The target is a bacterial DUF433 domain-containing protein.

Target sequence: MTLHERIVRDPVICGGQPTFRGTRVLLRTVLGYLAHGERTETLLSDFPTLTEDDVRAAIAFAAASAAEDLPAPPPAPKDLKVA

Starting minibinder sequence: MSLMERIEERIREKFREERPKTAQEAKDIMIEAAEEVIEELEEYYNPYELDFARDFVEYLKQPKNPKHAGIILRGHNPGGAEIAAIVDSLN

In silico complex, binder last:
């Protein structure tokens, strides 16, 4: 599973907001921890359903968003068809 | 009004009344406010909104560092930034 496949939008989980696949943990919360200078170990202790690859996926997502000159995550999949 | 917005209103009311002096007190008040509002309003909101609010309570209870409550609120509801800033300012 590639890093970008770890971040999903499921309409019945957190209102379709970006979460980590198989969890109810919001991408935005993880990015918030990182922005406050928290270590990965603290993040994984606070959210034990996550793995190091999920944290790397969060960073990769943010890097991809920065490349598109957009600070926010991409729109919900139901409004956009991605092949 | 969303259930999380109701919870934010209750947190603001309790902060004005109880005036928390530490991040731990603020976190405890946030949990109390959320649990009260969910119990009071559970018949009026759909299961997905209820689950979202219950996630908030669960995530507030996970961290050992009470100052993380502000980060969790910002992530869970961006409209809570003012409340989160208060928590950030406490010891």

All structures here, and all verdicts on whether a change strengthens, weakens or maintains binding, are computed rather than measured.

Q: What happens when the starting binder takes Y48D and Q62F in helix 3, together with R74K in helix 4?

A: The predicted effect is strongly negative. In the starting design, binder Y48 rests against target V12, while Q62 only grazes target D46 and P48, and R74 grazes target R28 and H36. The variant cannot be placed reliably on the target, so there are no new contacts to compare and no single substitution to blame. The starting design remains the incumbent, the best design so far.

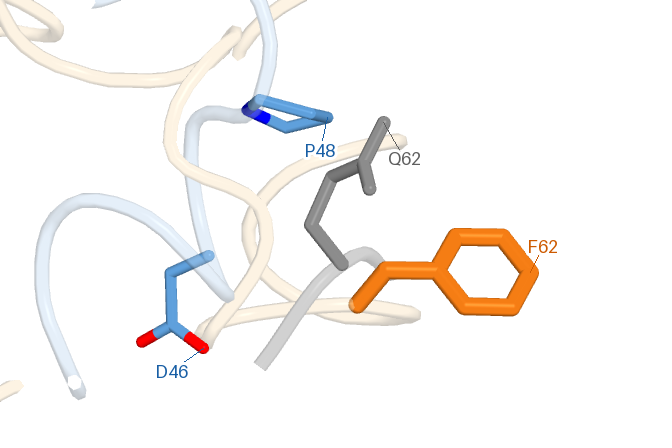
Q62F near target D46 and P48, with the variant overlaid on the incumbent's pose, the old side chain gray, the new one orange and target residues blue. Here and below, any dashes link polar atoms that lie close in one sampled model; only those that persist from model to model count as bonds in the text.

Q: How does the binder fare with Y48R and D51S in helix 3, plus H76Y in helix 4?

A: This variant is expected to be a weaker binder, and it is set aside. R48 still lies against target V12, and Y76 against target L26, as their predecessors do. S51 even forms a hydrogen bond to target R24, which D51 only brushes. These contacts do not explain the decline, and the three effects cannot be separated.

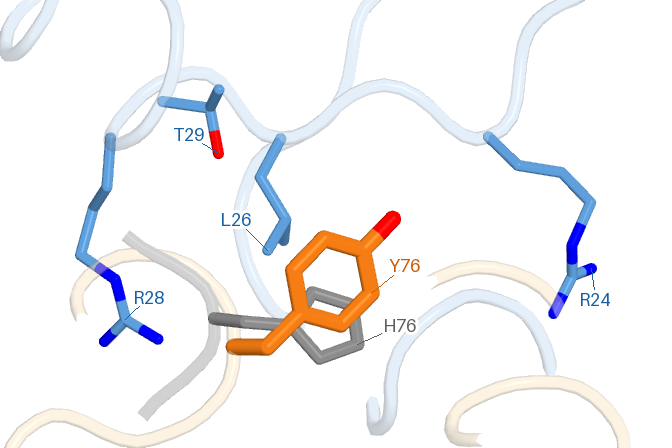
H76Y with target R24, L26, R28 and T29.

Q: What does F52M, in helix 3, do on its own?

A: It is computed to be unfavorable, so F52 stays. The phenylalanine sits against both C14 and L26 in the target's loops, whereas methionine keeps C14 and loses L26. Both side chains are hydrophobic, but a broad, rigid ring probably spans this patch better than a thin, flexible chain.

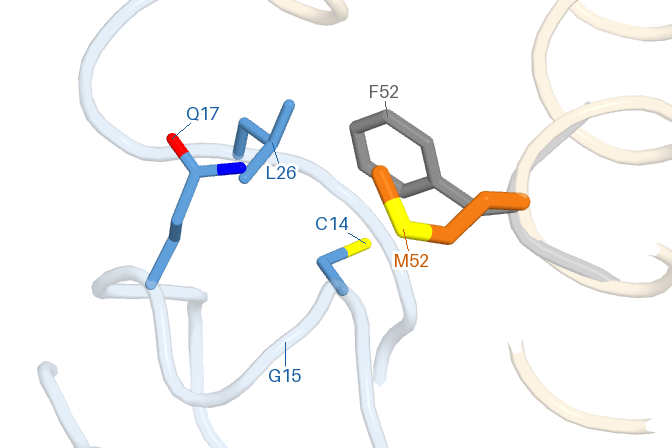
F52M among target C14, G15, Q17 and L26.

Q: What follows from R74P in helix 4?

A: The substitution is predicted to be very damaging and is dropped. Binder R74 makes only glancing contact with target R28 and H36, yet the variant has no dependable bound model. Proline lacks the backbone NH that a helix uses for hydrogen bonding, so the likely cause is distortion of helix 4, which carries several interface residues.

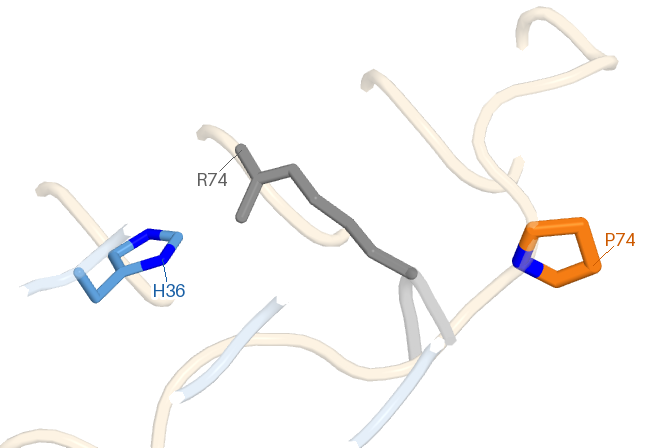
R74P beside target H36, with the variant overlaid on the incumbent's pose.

Q: How does P78G, in the loop after helix 4, affect the design?

A: It is predicted to be very harmful, and the incumbent stands. Binder P78 leans on target R28, and with glycine there, no credible bound arrangement emerges. Glycine removes the ring that meets the arginine and also frees a constrained backbone. Either loss could account for the result.

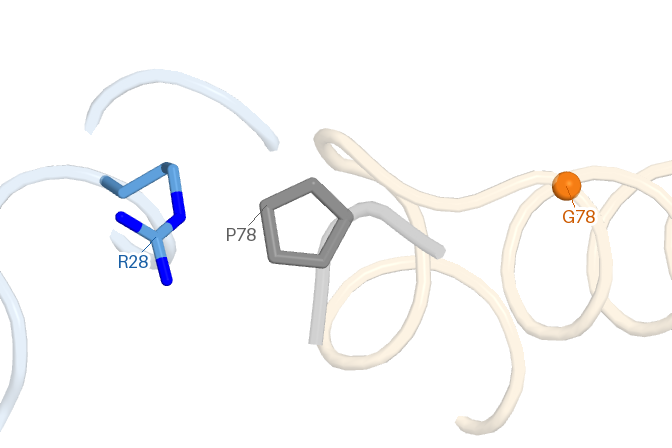
P78G beside target R28, with the variant superimposed on the incumbent's pose.

Q: What comes of combining D55Y in helix 3 with I71M and R74E in helix 4?

A: A much weaker binder is expected, and none of the three is kept. In the incumbent, D55 lies along target R24 and forms a salt bridge with it, while I71 nestles against G32, Y33 and H36 on a target helix. The variant's placement is too uncertain to show contacts. Losing the charge pair is a plausible cost, but the altered shape at 71 and reversed charge at 74 may also contribute.

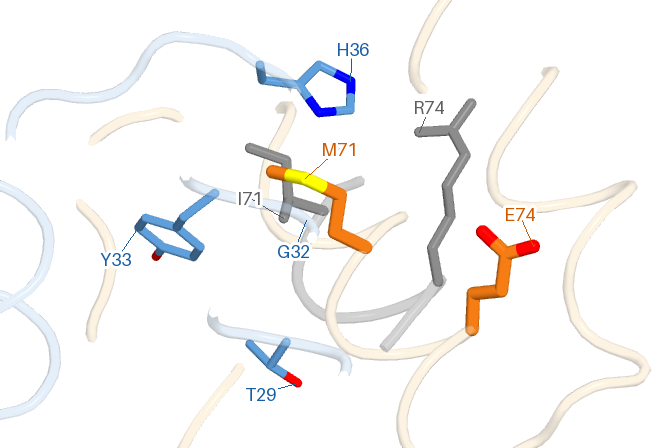
I71M and R74E with target T29, G32, Y33 and H36.

Q: What about D51N and D55M in helix 3, along with I72V in helix 4?

A: The set is computed to be highly unfavorable and is discarded. Before the change, binder D51 skims target R24, D55 pairs with that arginine, and I72 presses on target F47. Afterward, no trustworthy complex is obtained. The variant removes negative charge near R24 and shortens a hydrophobic side chain, and either or both could be responsible.

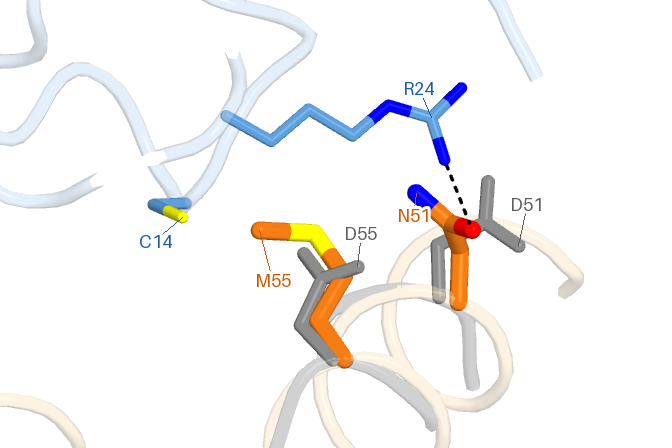
D55M and D51N with target C14 and R24.

Q: How do I71P and I72F in helix 4 work out alongside P78L in the following loop?

A: Their predicted effect is strongly negative, leaving the incumbent in place. The original residues all meet the target: I71 at G32, Y33 and H36, I72 at F47, and P78 at R28. The variant has no reliable position on the target. Proline may disrupt the helix, phenylalanine may crowd its neighbors and leucine may loosen the loop, but their shares are unknown.

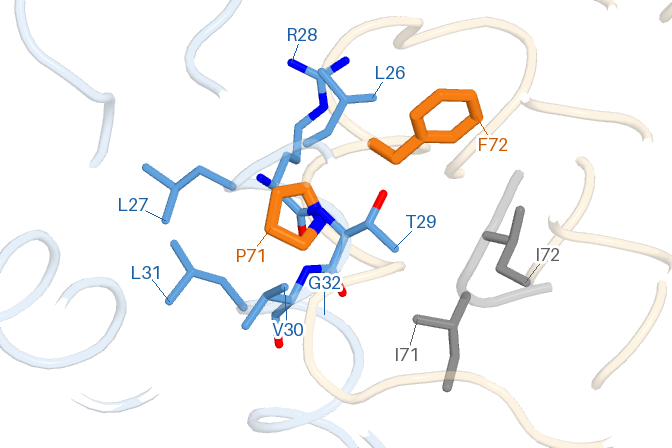
I71P and I72F by target residues L26 through G32, with the variant overlaid on the incumbent's pose.

Q: What is the effect of P63I, in the loop between helices 3 and 4?

A: It is predicted to be highly advantageous, and this variant becomes the incumbent. Like the proline, I63 rests against target D46, but its neighbors gain hydrogen bonds. Binder Q62 now bonds to the backbone of target D46, K64 to the backbone of target S45, and the backbone of K64 to D46. Releasing the proline's constraint may let the loop settle against this part of the target helix while isoleucine maintains the packing.

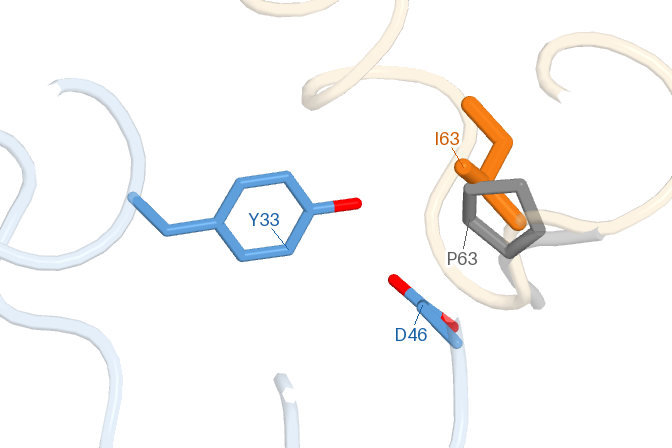
P63I with target Y33 and D46.

Q: With P63I carried forward, what does I72S in helix 4 do?

A: The variant is expected to be a far weaker binder and is not adopted. I72 sits against target F47, whereas S72 makes no lasting contact with the target, and the binder shifts position. A small polar side chain is a poor partner for an aromatic ring, and the shift suggests that this hydrophobic contact helps seat the binder.

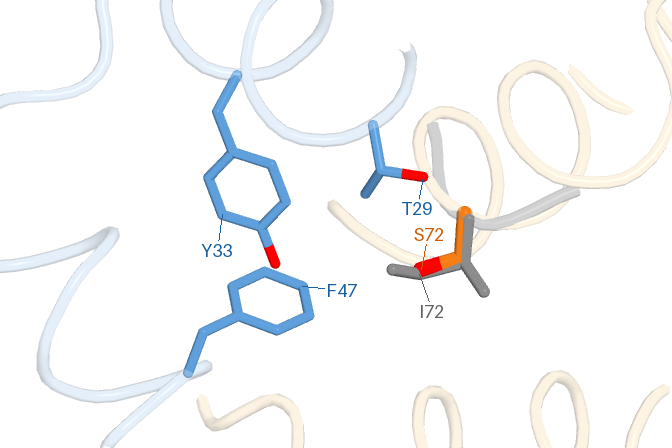
I72S with target T29, Y33 and F47.

Q: And I72K, at the same position?

A: This is computed to be very unfavorable, so isoleucine stays. The incumbent's contact between I72 and target F47 gives way to a complex that cannot be modelled with confidence. Lysine has a long hydrocarbon stem, but its charged tip is probably costly to bury beside F47.

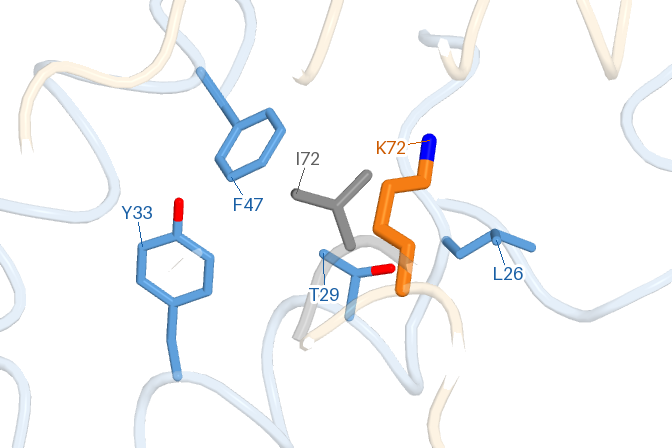
I72K near target L26, T29, Y33 and F47, with the variant superimposed on the incumbent's pose.

Q: How does the design respond to K64R, in the loop between helices 3 and 4?

A: The substitution is predicted to be tolerated, with essentially no change, and the incumbent keeps K64. The hydrogen bond from the binder's backbone to target D46 persists. Where lysine bonds to the backbone of target S45, arginine bonds to that serine's side chain. Either long, positively charged donor seems able to serve here.

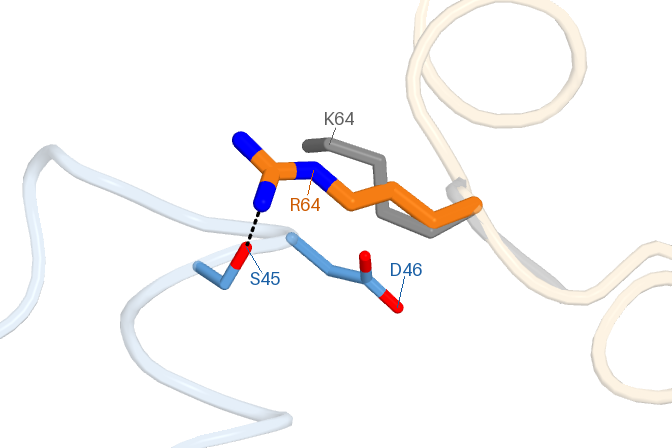
K64R with target S45 and D46.

Q: What happens when Y48D, in helix 3, is made alone?

A: The predicted effect is positive, and Y48D joins P63I in the incumbent. The tyrosine lies against target V12, which the aspartate hardly reaches, while elsewhere binder K64 gains a hydrogen bond to target S45. Close packing on V12 thus appears dispensable, though the local contacts do not explain the gain. The result also casts suspicion on Q62F or R74K in the first variant, although that design lacks P63I.

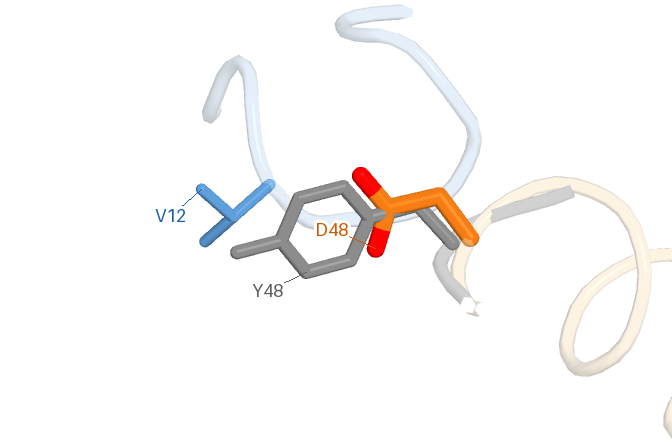
Y48D beside target V12.

Q: What does H76M, in helix 4, do to this incumbent?

A: It is predicted to be severely damaging, and H76 is retained. The histidine fits against target L26, whereas methionine only brushes L26 and T29. Binder P78 also loses its contact with target R28. The flat ring may both cover L26 and help position the following loop. The tyrosine tried earlier also keeps the L26 contact, though in a combination expected to bind more weakly.

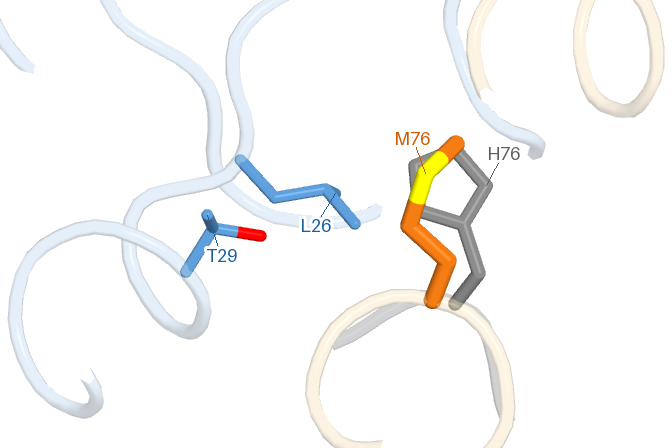
H76M with target L26 and T29.

Q: How does I72K in helix 4 fare now that both P63I and Y48D are present?

A: A much weaker binder is again expected, and the incumbent is unchanged. Isoleucine meets target F47, while the lysine variant once more lacks a convincing bound arrangement. The same result in two backgrounds supports the inference that this site needs a nonpolar side chain.

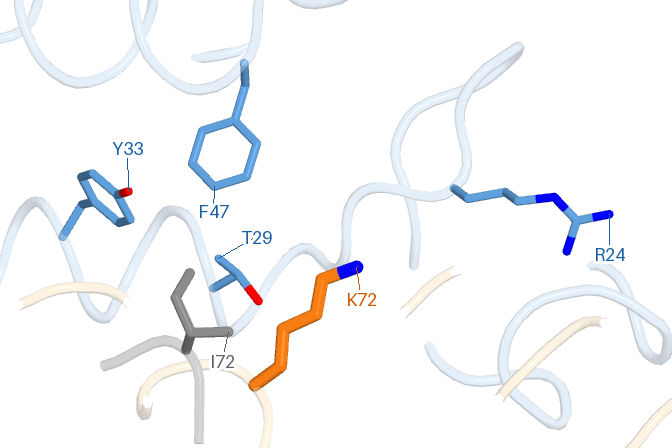
I72K with target R24, T29, Y33 and F47.

Q: What is the result of I71V, one position earlier in helix 4?

A: It is predicted to be harmful, so I71 stays. Valine touches the same target residues as isoleucine, namely G32, Y33 and H36, so the partners alone do not explain the loss. Target G32 has no side chain and leaves room on the helix surface, which valine, one carbon smaller, may fill less completely.

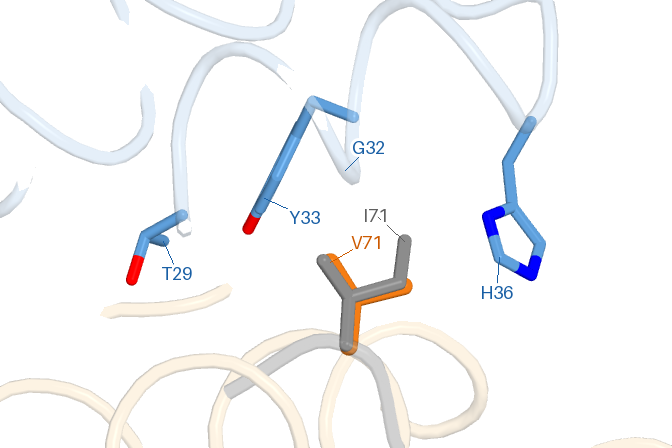
I71V with target T29, G32, Y33 and H36.

Q: What happens with E8D in helix 1, L60A in helix 3 and A84E in helix 5?

A: The combination is computed to be favorable, and all three enter the incumbent. Binder positions 8 and 60 have no persistent target contact before or after. A84 has none either, but the longer, polar E84 reaches target H36 with a hydrogen bond. Meanwhile, the bonds from binder Q62 and the K64 backbone to target D46 disappear. The bond to H36 is a plausible source of the gain, but no variant isolates A84E, and the other substitutions could act through the binder's own fold.

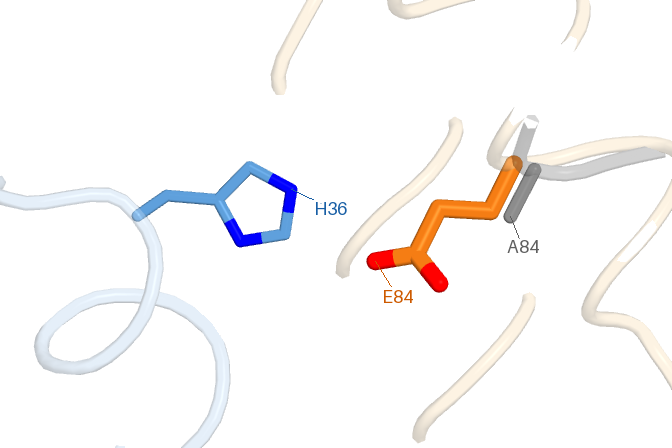
A84E beside target H36.

The best design overall carries E8D, Y48D, L60A, P63I and A84E. It is expected to be a far stronger binder than the starting design, and its interface is modelled with confidence.

Final sequence: MSLMERIDERIREKFREERPKTAQEAKDIMIEAAEEVIEELEEYYNPDELDFARDFVEYAKQIKNPKHAGIILRGHNPGGAEIEAIVDSLN

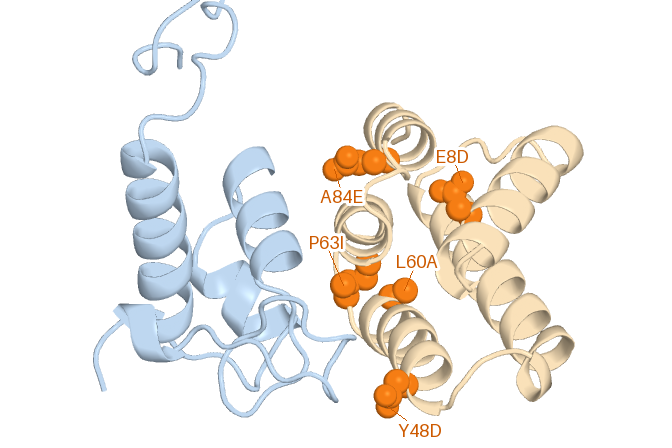
The whole final complex, with the target pale blue, the binder pale orange and the side chains that differ from the start shown as orange spheres.

Against this target, the predictions favor a well-fitted, largely hydrophobic face on binder helices 3 and 4. Single substitutions support an aromatic F52 against target C14 and L26, the full bulk of I71 against G32, Y33 and H36, and a nonpolar I72 against F47. They also support the ring of H76 on target L26 and a rigid P78 on target R28. At binder position 63, beside target D46, isoleucine is much preferred to proline. Position 64 accepts lysine or arginine, and position 48 does better with aspartate than tyrosine.

Polar contacts accompany that face in the final model. Binder D55 forms a salt bridge with target R24, while E84 and D88 hydrogen-bond to target H36. Binder H68 lies against target Y33 and bonds to E38 and D46, and the backbone of G75 bonds to target R28. Binder Y59 adds aromatic packing on target F47. These look worth keeping, with less certainty, since positions 55 and 84 change only in combinations and the others are never varied.

The predictions disfavor a small polar or charged residue at 72, a shorter side chain at 71, methionine in place of the rings at 52 and 76, proline within helix 4, glycine at 78 and, more tentatively, removal of the negative charge at 55.